Designing a nanobody against a bacterial MmcQ/YjbR family DNA-binding protein

The site on this MmcQ/YjbR family protein poses a mixed chemical problem: nonpolar helical surface lies among acidic and basic side chains, with a basic tail nearby. A binder has to cover the greasy parts without stranding a charge or crowding like charges together. All structures and outcomes here are computed predictions, with no affinity measurements behind them.

Target sequence: MARAGRCRCRPGRVQAGCRVSARGSPPLDRALVNLSTARRLALSLPDVTEEDHHGRPSFRVRGRIFATVPDQEHLNIFIEPMDVDGVVRLDPDVFAPVMWGQEVKGVRVHLPRASSVMVRDLLTAAWRRKAPKRGR

Starting nanobody: DVQLQASGGGSVQAGGSLRLSCVASQNSISDYILGWYRQVPGSQRERVALIFGSIKLYAGSVEGRFTISRDNAKNSIYLQMNNLKPEDSAVYYCRADNEGDYWGQGTQVTVSS

Numbering runs sequentially along each chain and follows no antibody scheme. In the starting model, binder Phe52, Ile55 and Leu57 of CDR2 cover helical surface that includes target Val87, Leu90, Leu122 and Ala125. CDR1 meets target Arg128, CDR3 reaches the tail, and framework Arg47 and Glu63 pair with target Asp83 and Arg89. Every substitution is made in the binder and compared with the parent, the best design up to that point.

Trial 1. Q: After D97W, how well does this binder bind? A: Probably far less well than before. Asp97 in CDR3 forms a salt bridge with target Lys133, whereas tryptophan finds no lasting partner. The pose shifts, and the binder loses the contacts of Ile33 and Asn98 with target Arg128, along with Asp101's packing against target Arg136. A bulky, uncharged ring seems to disturb more than one ion pair. The parent stays.

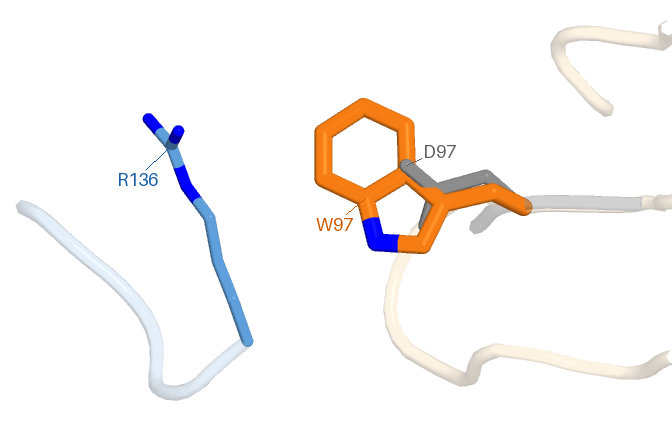
D97W near target Arg136, with the old binder laid onto the new pose, the old side chain gray, the new one orange and target residues blue. Here and below, any dashes link polar atoms that lie close in one sampled model; a bond that most other predictions lack is treated as absent in the text.

Trial 2. Q: How does G100A change affinity for the target? A: It probably leaves it unchanged. Gly100 in CDR3 has no regular partner, and alanine only grazes target Arg134. Binder Asp101 loses its packing and salt bridge with target Arg136, which suggests that this pairing contributes little. The substitution is not kept.

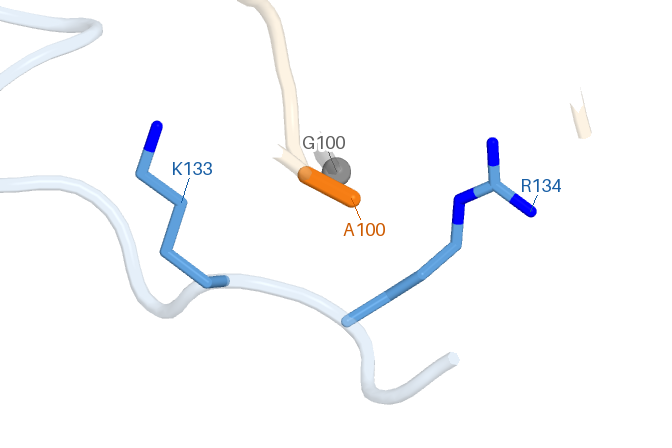
G100A with target Lys133 and Arg134.

Trial 3. Q: If the parent acquires I55Q+Y102Q, which way does binding move? A: Sharply downward, most likely. Ile55 in CDR2 rests against target Asp121 and Leu122, while Tyr102 in CDR3 makes no consistent contact. The variant cannot be placed reliably, so its contacts are unknown. Putting a polar amide beside leucine is a plausible cause, but the substitutions are not separated, and both are dropped.

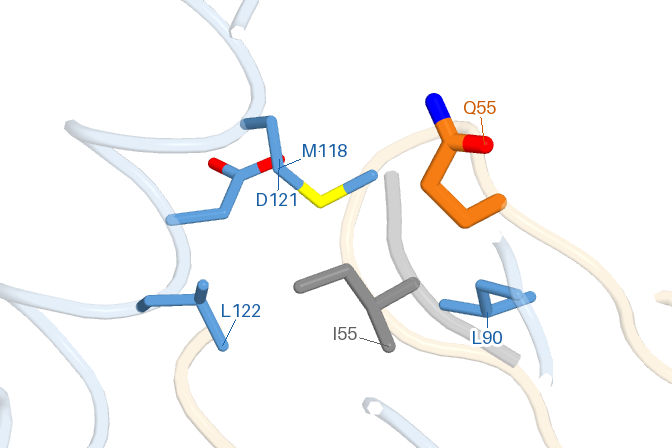
I55Q with target Leu90, Met118, Asp121 and Leu122.

Trial 4. Q: How well does the binder bind after I55D+D97T? A: Probably much less well, and again no trustworthy pose emerges. Aspartate replaces a nonpolar side chain next to target Leu122 and the acidic Asp121, while threonine removes the charge that pairs with target Lys133. Either could be responsible, although both polar replacements of Ile55 fit a preference for hydrocarbon there. The parent stays.

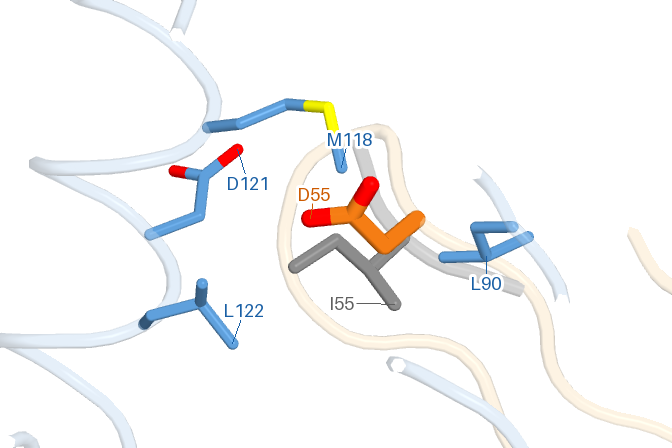
I55D with target Leu90, Met118, Asp121 and Leu122, the variant laid onto the earlier design's pose.

Trial 5. Q: What does K56V do to affinity? A: It probably raises it. Lysine and valine at this CDR2 position both just brush target Leu90, so direct contact does not explain the gain. Elsewhere, binder Phe52 gains packing against target Thr124 and Arg128, Tyr58 gains a backbone hydrogen bond to target Arg89, and Asp101 loses its packing against target Arg136. Valine may favor a better-fitting loop shape. This variant becomes the parent.

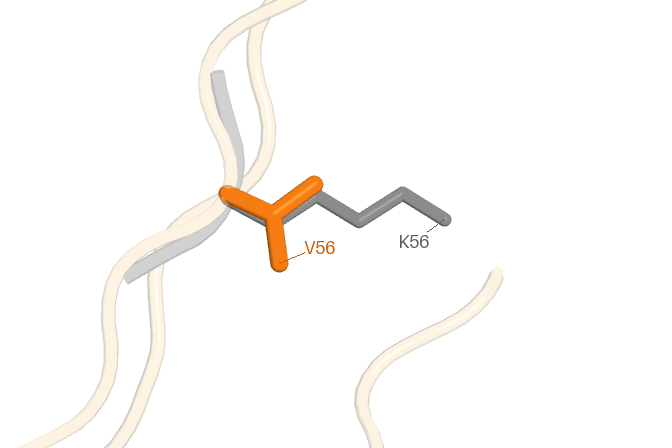
K56V, with no target residue close enough to be drawn.

Trial 6. Q: If the parent acquires L50K, where does binding go? A: Upward, most likely. Leu50 in CDR2 hardly reaches target Asp83, but lysine lies against it and forms salt bridges with both Asp83 and Glu80. Binder Arg47 also pairs with target Asp85, though it nears the like-charged Arg89, and Phe52 trades target Thr124 and Arg128 for Leu122. A long, positive side chain appears to suit this acidic cluster. L50K joins K56V in the parent.

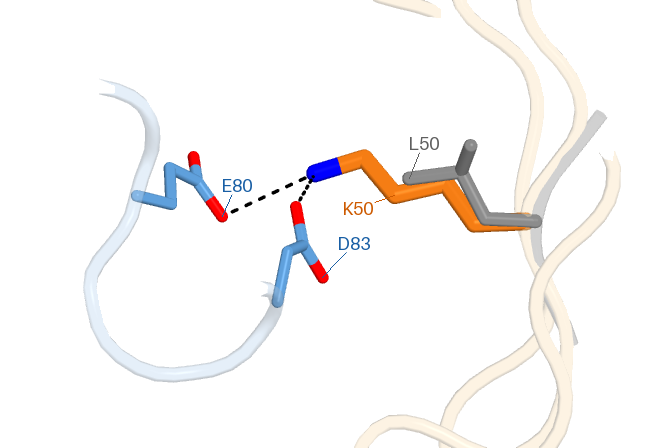
L50K with target Glu80 and Asp83.

Trial 7. Q: After N98D, how well does this binder bind? A: Probably about as well as before. At this CDR3 position, a hydrogen bond to target Arg128 becomes a salt bridge, and the backbone hydrogen bond to target Lys133 persists. The extra attraction may be offset by the cost of stripping water from a charge. Asn98 is retained.

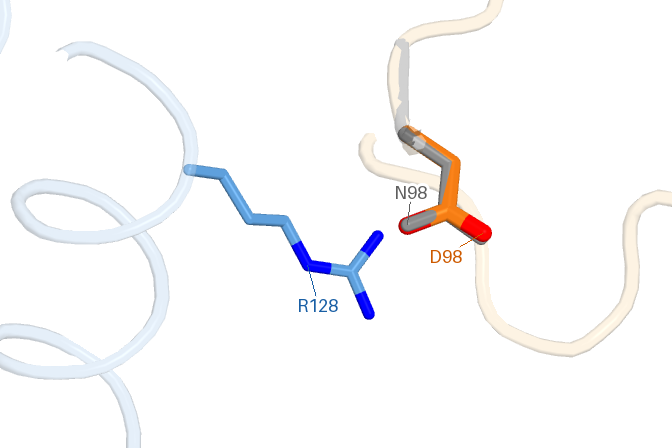
N98D with target Arg128.

Trial 8. Q: How does R95H+D97Q change affinity? A: It probably lowers it. In the parent's CDR3, Arg95 pairs with target Glu80, while Asp97 pairs with target Lys133 but sits near the like-charged Glu80. Histidine holds no contact, and glutamine only skims Glu80. The binder also loses salt bridges from Arg47 to target Asp85 and Lys50 to Glu80, plus Asn98's backbone bond to Lys133. The weakened charge network probably outweighs any relief of repulsion, though neither substitution can be singled out. Both are dropped.

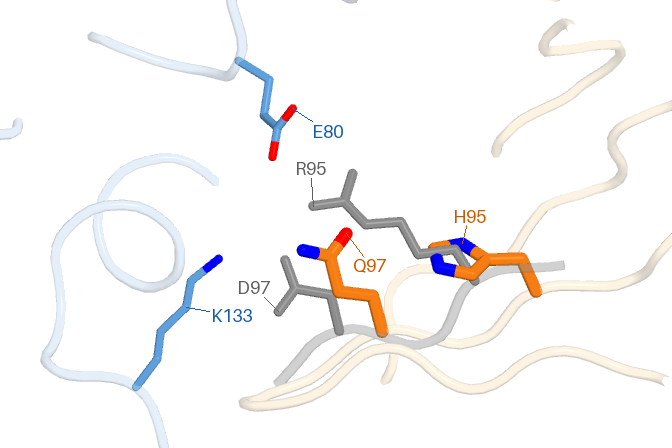
R95H+D97Q with target Glu80 and Lys133.

Trial 9. Q: Which way does binding move if the parent acquires E99D? A: Probably nowhere; it stays flat. Glu99 in CDR3 lies against target Arg134, and their backbones share a hydrogen bond. The shorter aspartate preserves both interactions, so side-chain length seems to matter little. The parent stays.

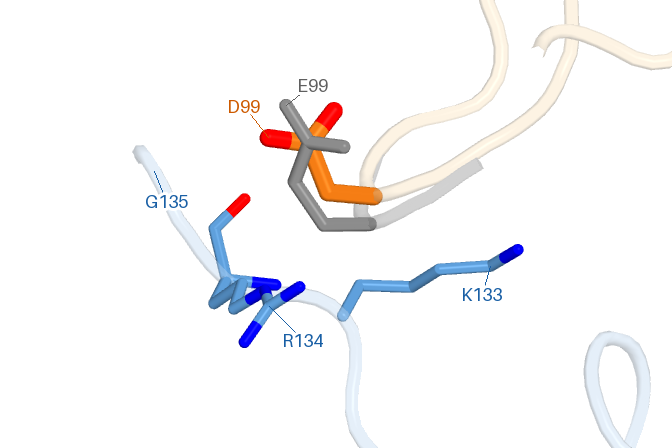
E99D with target Lys133, Arg134 and Gly135.

Trial 10. Q: How well does the binder bind after G53A? A: Probably about as well as before. Gly53 in CDR2 makes only glancing contact with target Asp121, and alanine's methyl group settles against it. Binder Phe52 meanwhile exchanges target Leu122 for Thr124. There seems to be room for a methyl group but no net reward, and Gly53 remains.

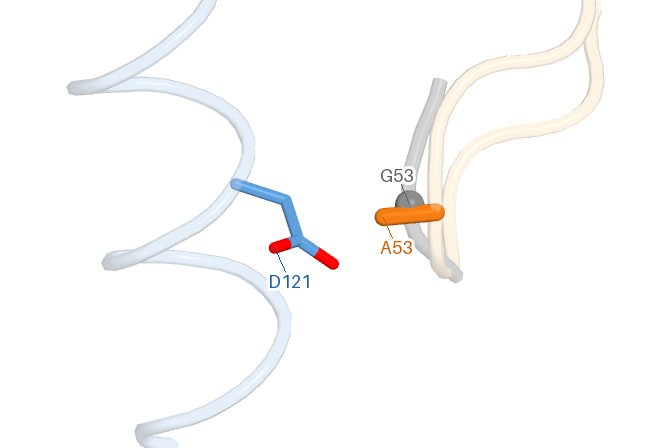
G53A with target Asp121.

Trial 11. Q: What does E99F do to affinity? A: It probably leaves it unchanged. Phenylalanine keeps glutamate's packing and backbone bond with target Arg134 and spreads onto target Trp127, Arg128 and Ala131. However, binder Asp97 and Asn98 lose their bonds to target Lys133, while Asp97 escapes the repulsion of Glu80. Gains and losses may cancel, and the Asp97 salt bridge does not look indispensable. The parent stays.

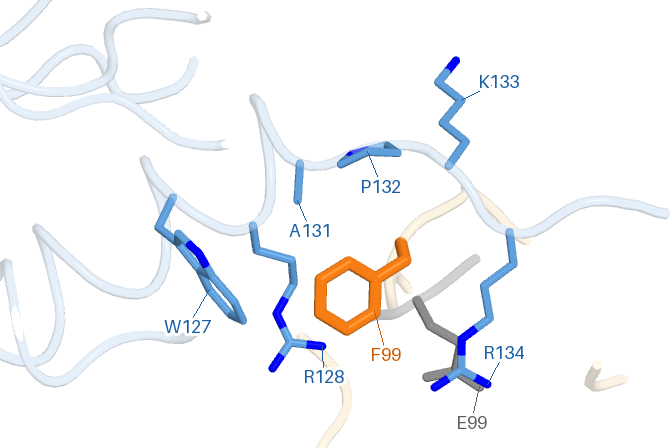
E99F with target Trp127, Arg128, Ala131, Pro132, Lys133 and Arg134.

Trial 12. Q: If the parent acquires Y58R, where does binding go? A: Probably nowhere. This CDR2 position makes a backbone hydrogen bond to target Arg89, which arginine maintains just as tyrosine does. Binder Glu63 loses its salt bridge to Arg89 at little apparent cost. Tyr58 is retained.

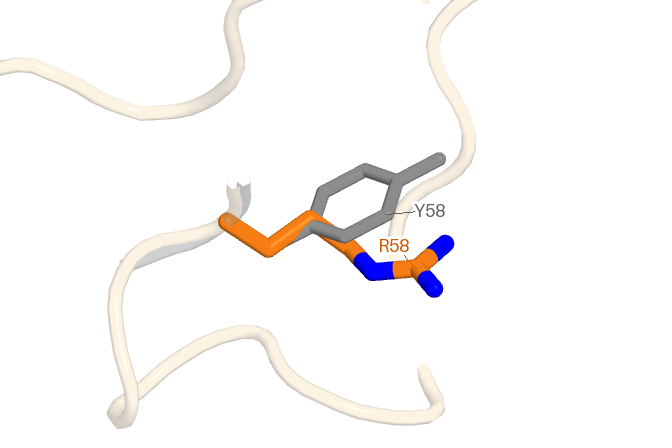
Y58R, with no target residue near enough to be shown.

Trial 13. Q: After G53D, how well does this binder bind? A: Probably less well than before. Where glycine scarcely meets target Asp121, aspartate presses a negative charge against it. Binder Phe52 loses its contact with Asp121, and Glu99 its packing against target Arg134. Since alanine is tolerated here, repulsion is the likely cause, perhaps aided by greater bulk. The substitution is dropped.

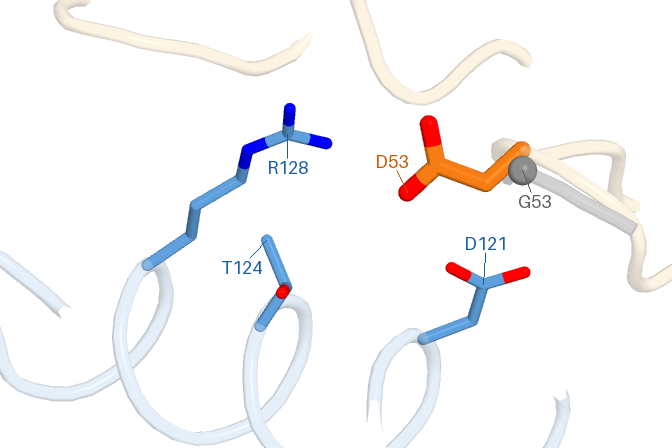
G53D with target Asp121, Thr124 and Arg128.

Trial 14. Q: How does K50A change affinity? A: It probably lowers it greatly. Alanine gives up lysine's salt bridges to target Glu80 and Asp83 and makes no lasting contact. Binder Arg47 also parts from target Asp85 and Arg89, and Phe52 from target Asp121. Together with the leucine comparison, this suggests that position 50 needs both reach and positive charge. Lys50 stays.

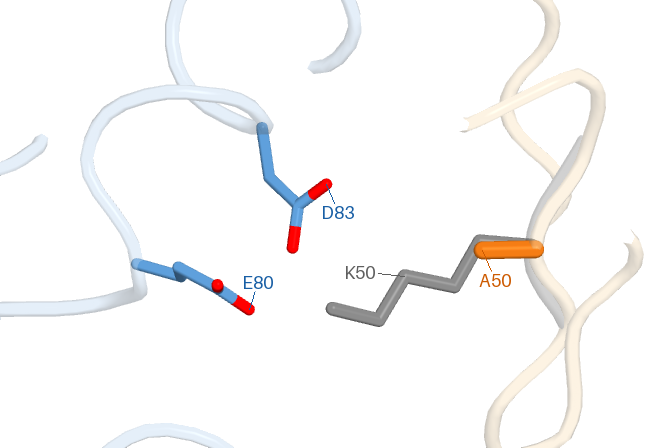
K50A with target Glu80 and Asp83.

Trial 15. Q: Which way does binding move if the parent acquires L57T? A: Downward, most likely. Leu57 in CDR2 spans target Asp83, Gly86, Val87 and Leu90, whereas threonine covers only Gly86 and Val87. The cost could come from reduced coverage or from placing a hydroxyl against nonpolar surface. The parent stays.

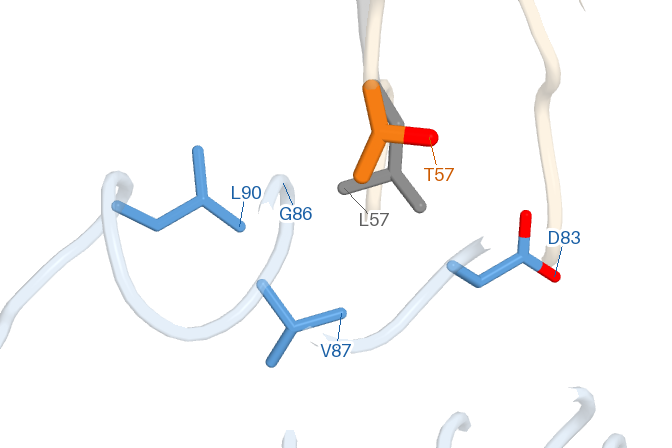
L57T with target Asp83, Gly86, Val87 and Leu90.

Trial 16. Q: How well does the binder bind after S54G? A: Probably about as well as before. Ser54 in CDR2 hydrogen-bonds to target Asp121 through both backbone and side chain. Glycine keeps only the backbone bond, so the hydroxyl appears to add little. Ser54 is retained.

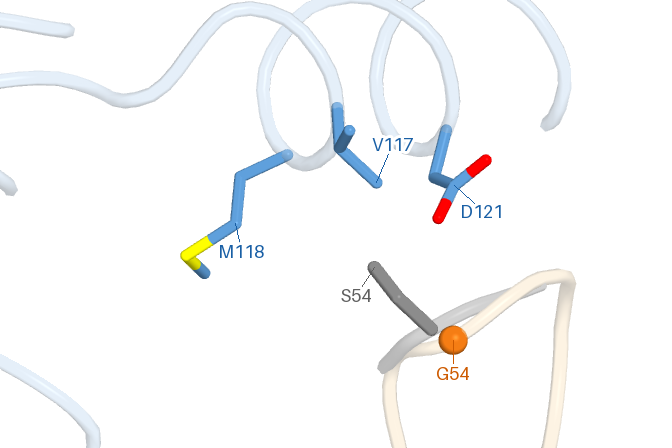
S54G with target Val117, Met118 and Asp121.

Trial 17. Q: What does F52M+L57V do to affinity? A: It probably raises it. In CDR2, Phe52 covers target Asp121, Leu122 and Ala125, while methionine keeps only Ala125. Valine, like threonine, retains target Gly86 and Val87 but gives up Asp83 and Leu90. Binder Arg47 no longer crowds target Arg89, yet the reduced packing leaves the gain largely unexplained. Valine's lack of a hydroxyl or methionine's flexibility may help, but neither substitution is tested alone. Both are kept.

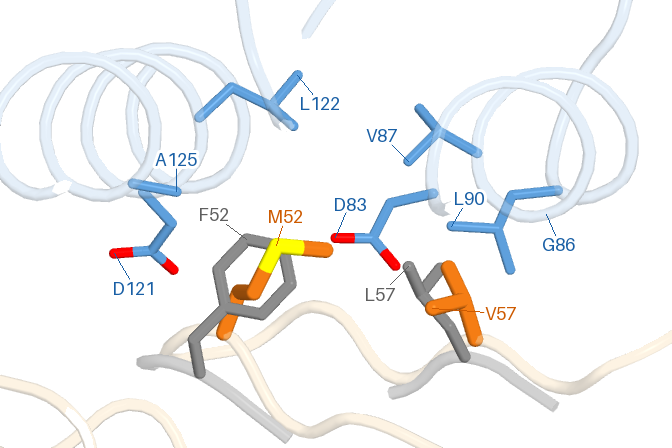
F52M+L57V with target Asp83, Gly86, Val87, Leu90, Asp121, Leu122 and Ala125.

The best design overall carries L50K+F52M+K56V+L57V. It is predicted to bind far better than the starting nanobody, and its interface is modelled with confidence.

Final nanobody: DVQLQASGGGSVQAGGSLRLSCVASQNSISDYILGWYRQVPGSQRERVAKIMGSIVVYAGSVEGRFTISRDNAKNSIYLQMNNLKPEDSAVYYCRADNEGDYWGQGTQVTVSS

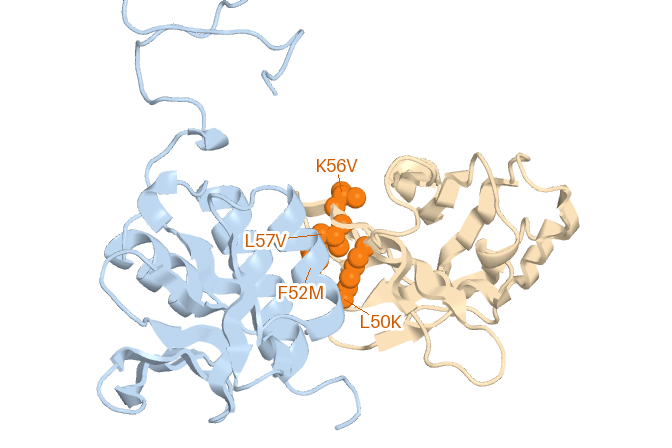
The whole final complex, with the target pale blue, the binder pale orange and side chains that differ from the start as orange spheres.

So what does this target want from a binder? The predictions most clearly favor positive charge facing its acidic cluster of Glu80, Asp83 and Asp85. Binder Lys50 has the strongest support, with Arg47 and Arg95 completing the network in the model.

Against the helices, the predictions favor nonpolar side chains: binder Ile55 against target Met118 and Leu122, Met52 against Ala125, and Val57 against Gly86 and Val87. The evidence for these comes largely from paired substitutions, whereas valine at binder position 56 helps on its own, apparently indirectly. Binder positions 54, 58 and 99 keep their backbone hydrogen bonds through every replacement tried, and position 98 accepts either amide or acid beside target Arg128.

The predictions argue against shortening Lys50 to alanine, placing an acid at binder position 53 beside target Asp121, replacing Asp97 with a bulky aromatic, and putting threonine at 57 or, less certainly, polar residues at 55. Extra contacts alone do not guarantee better predicted binding.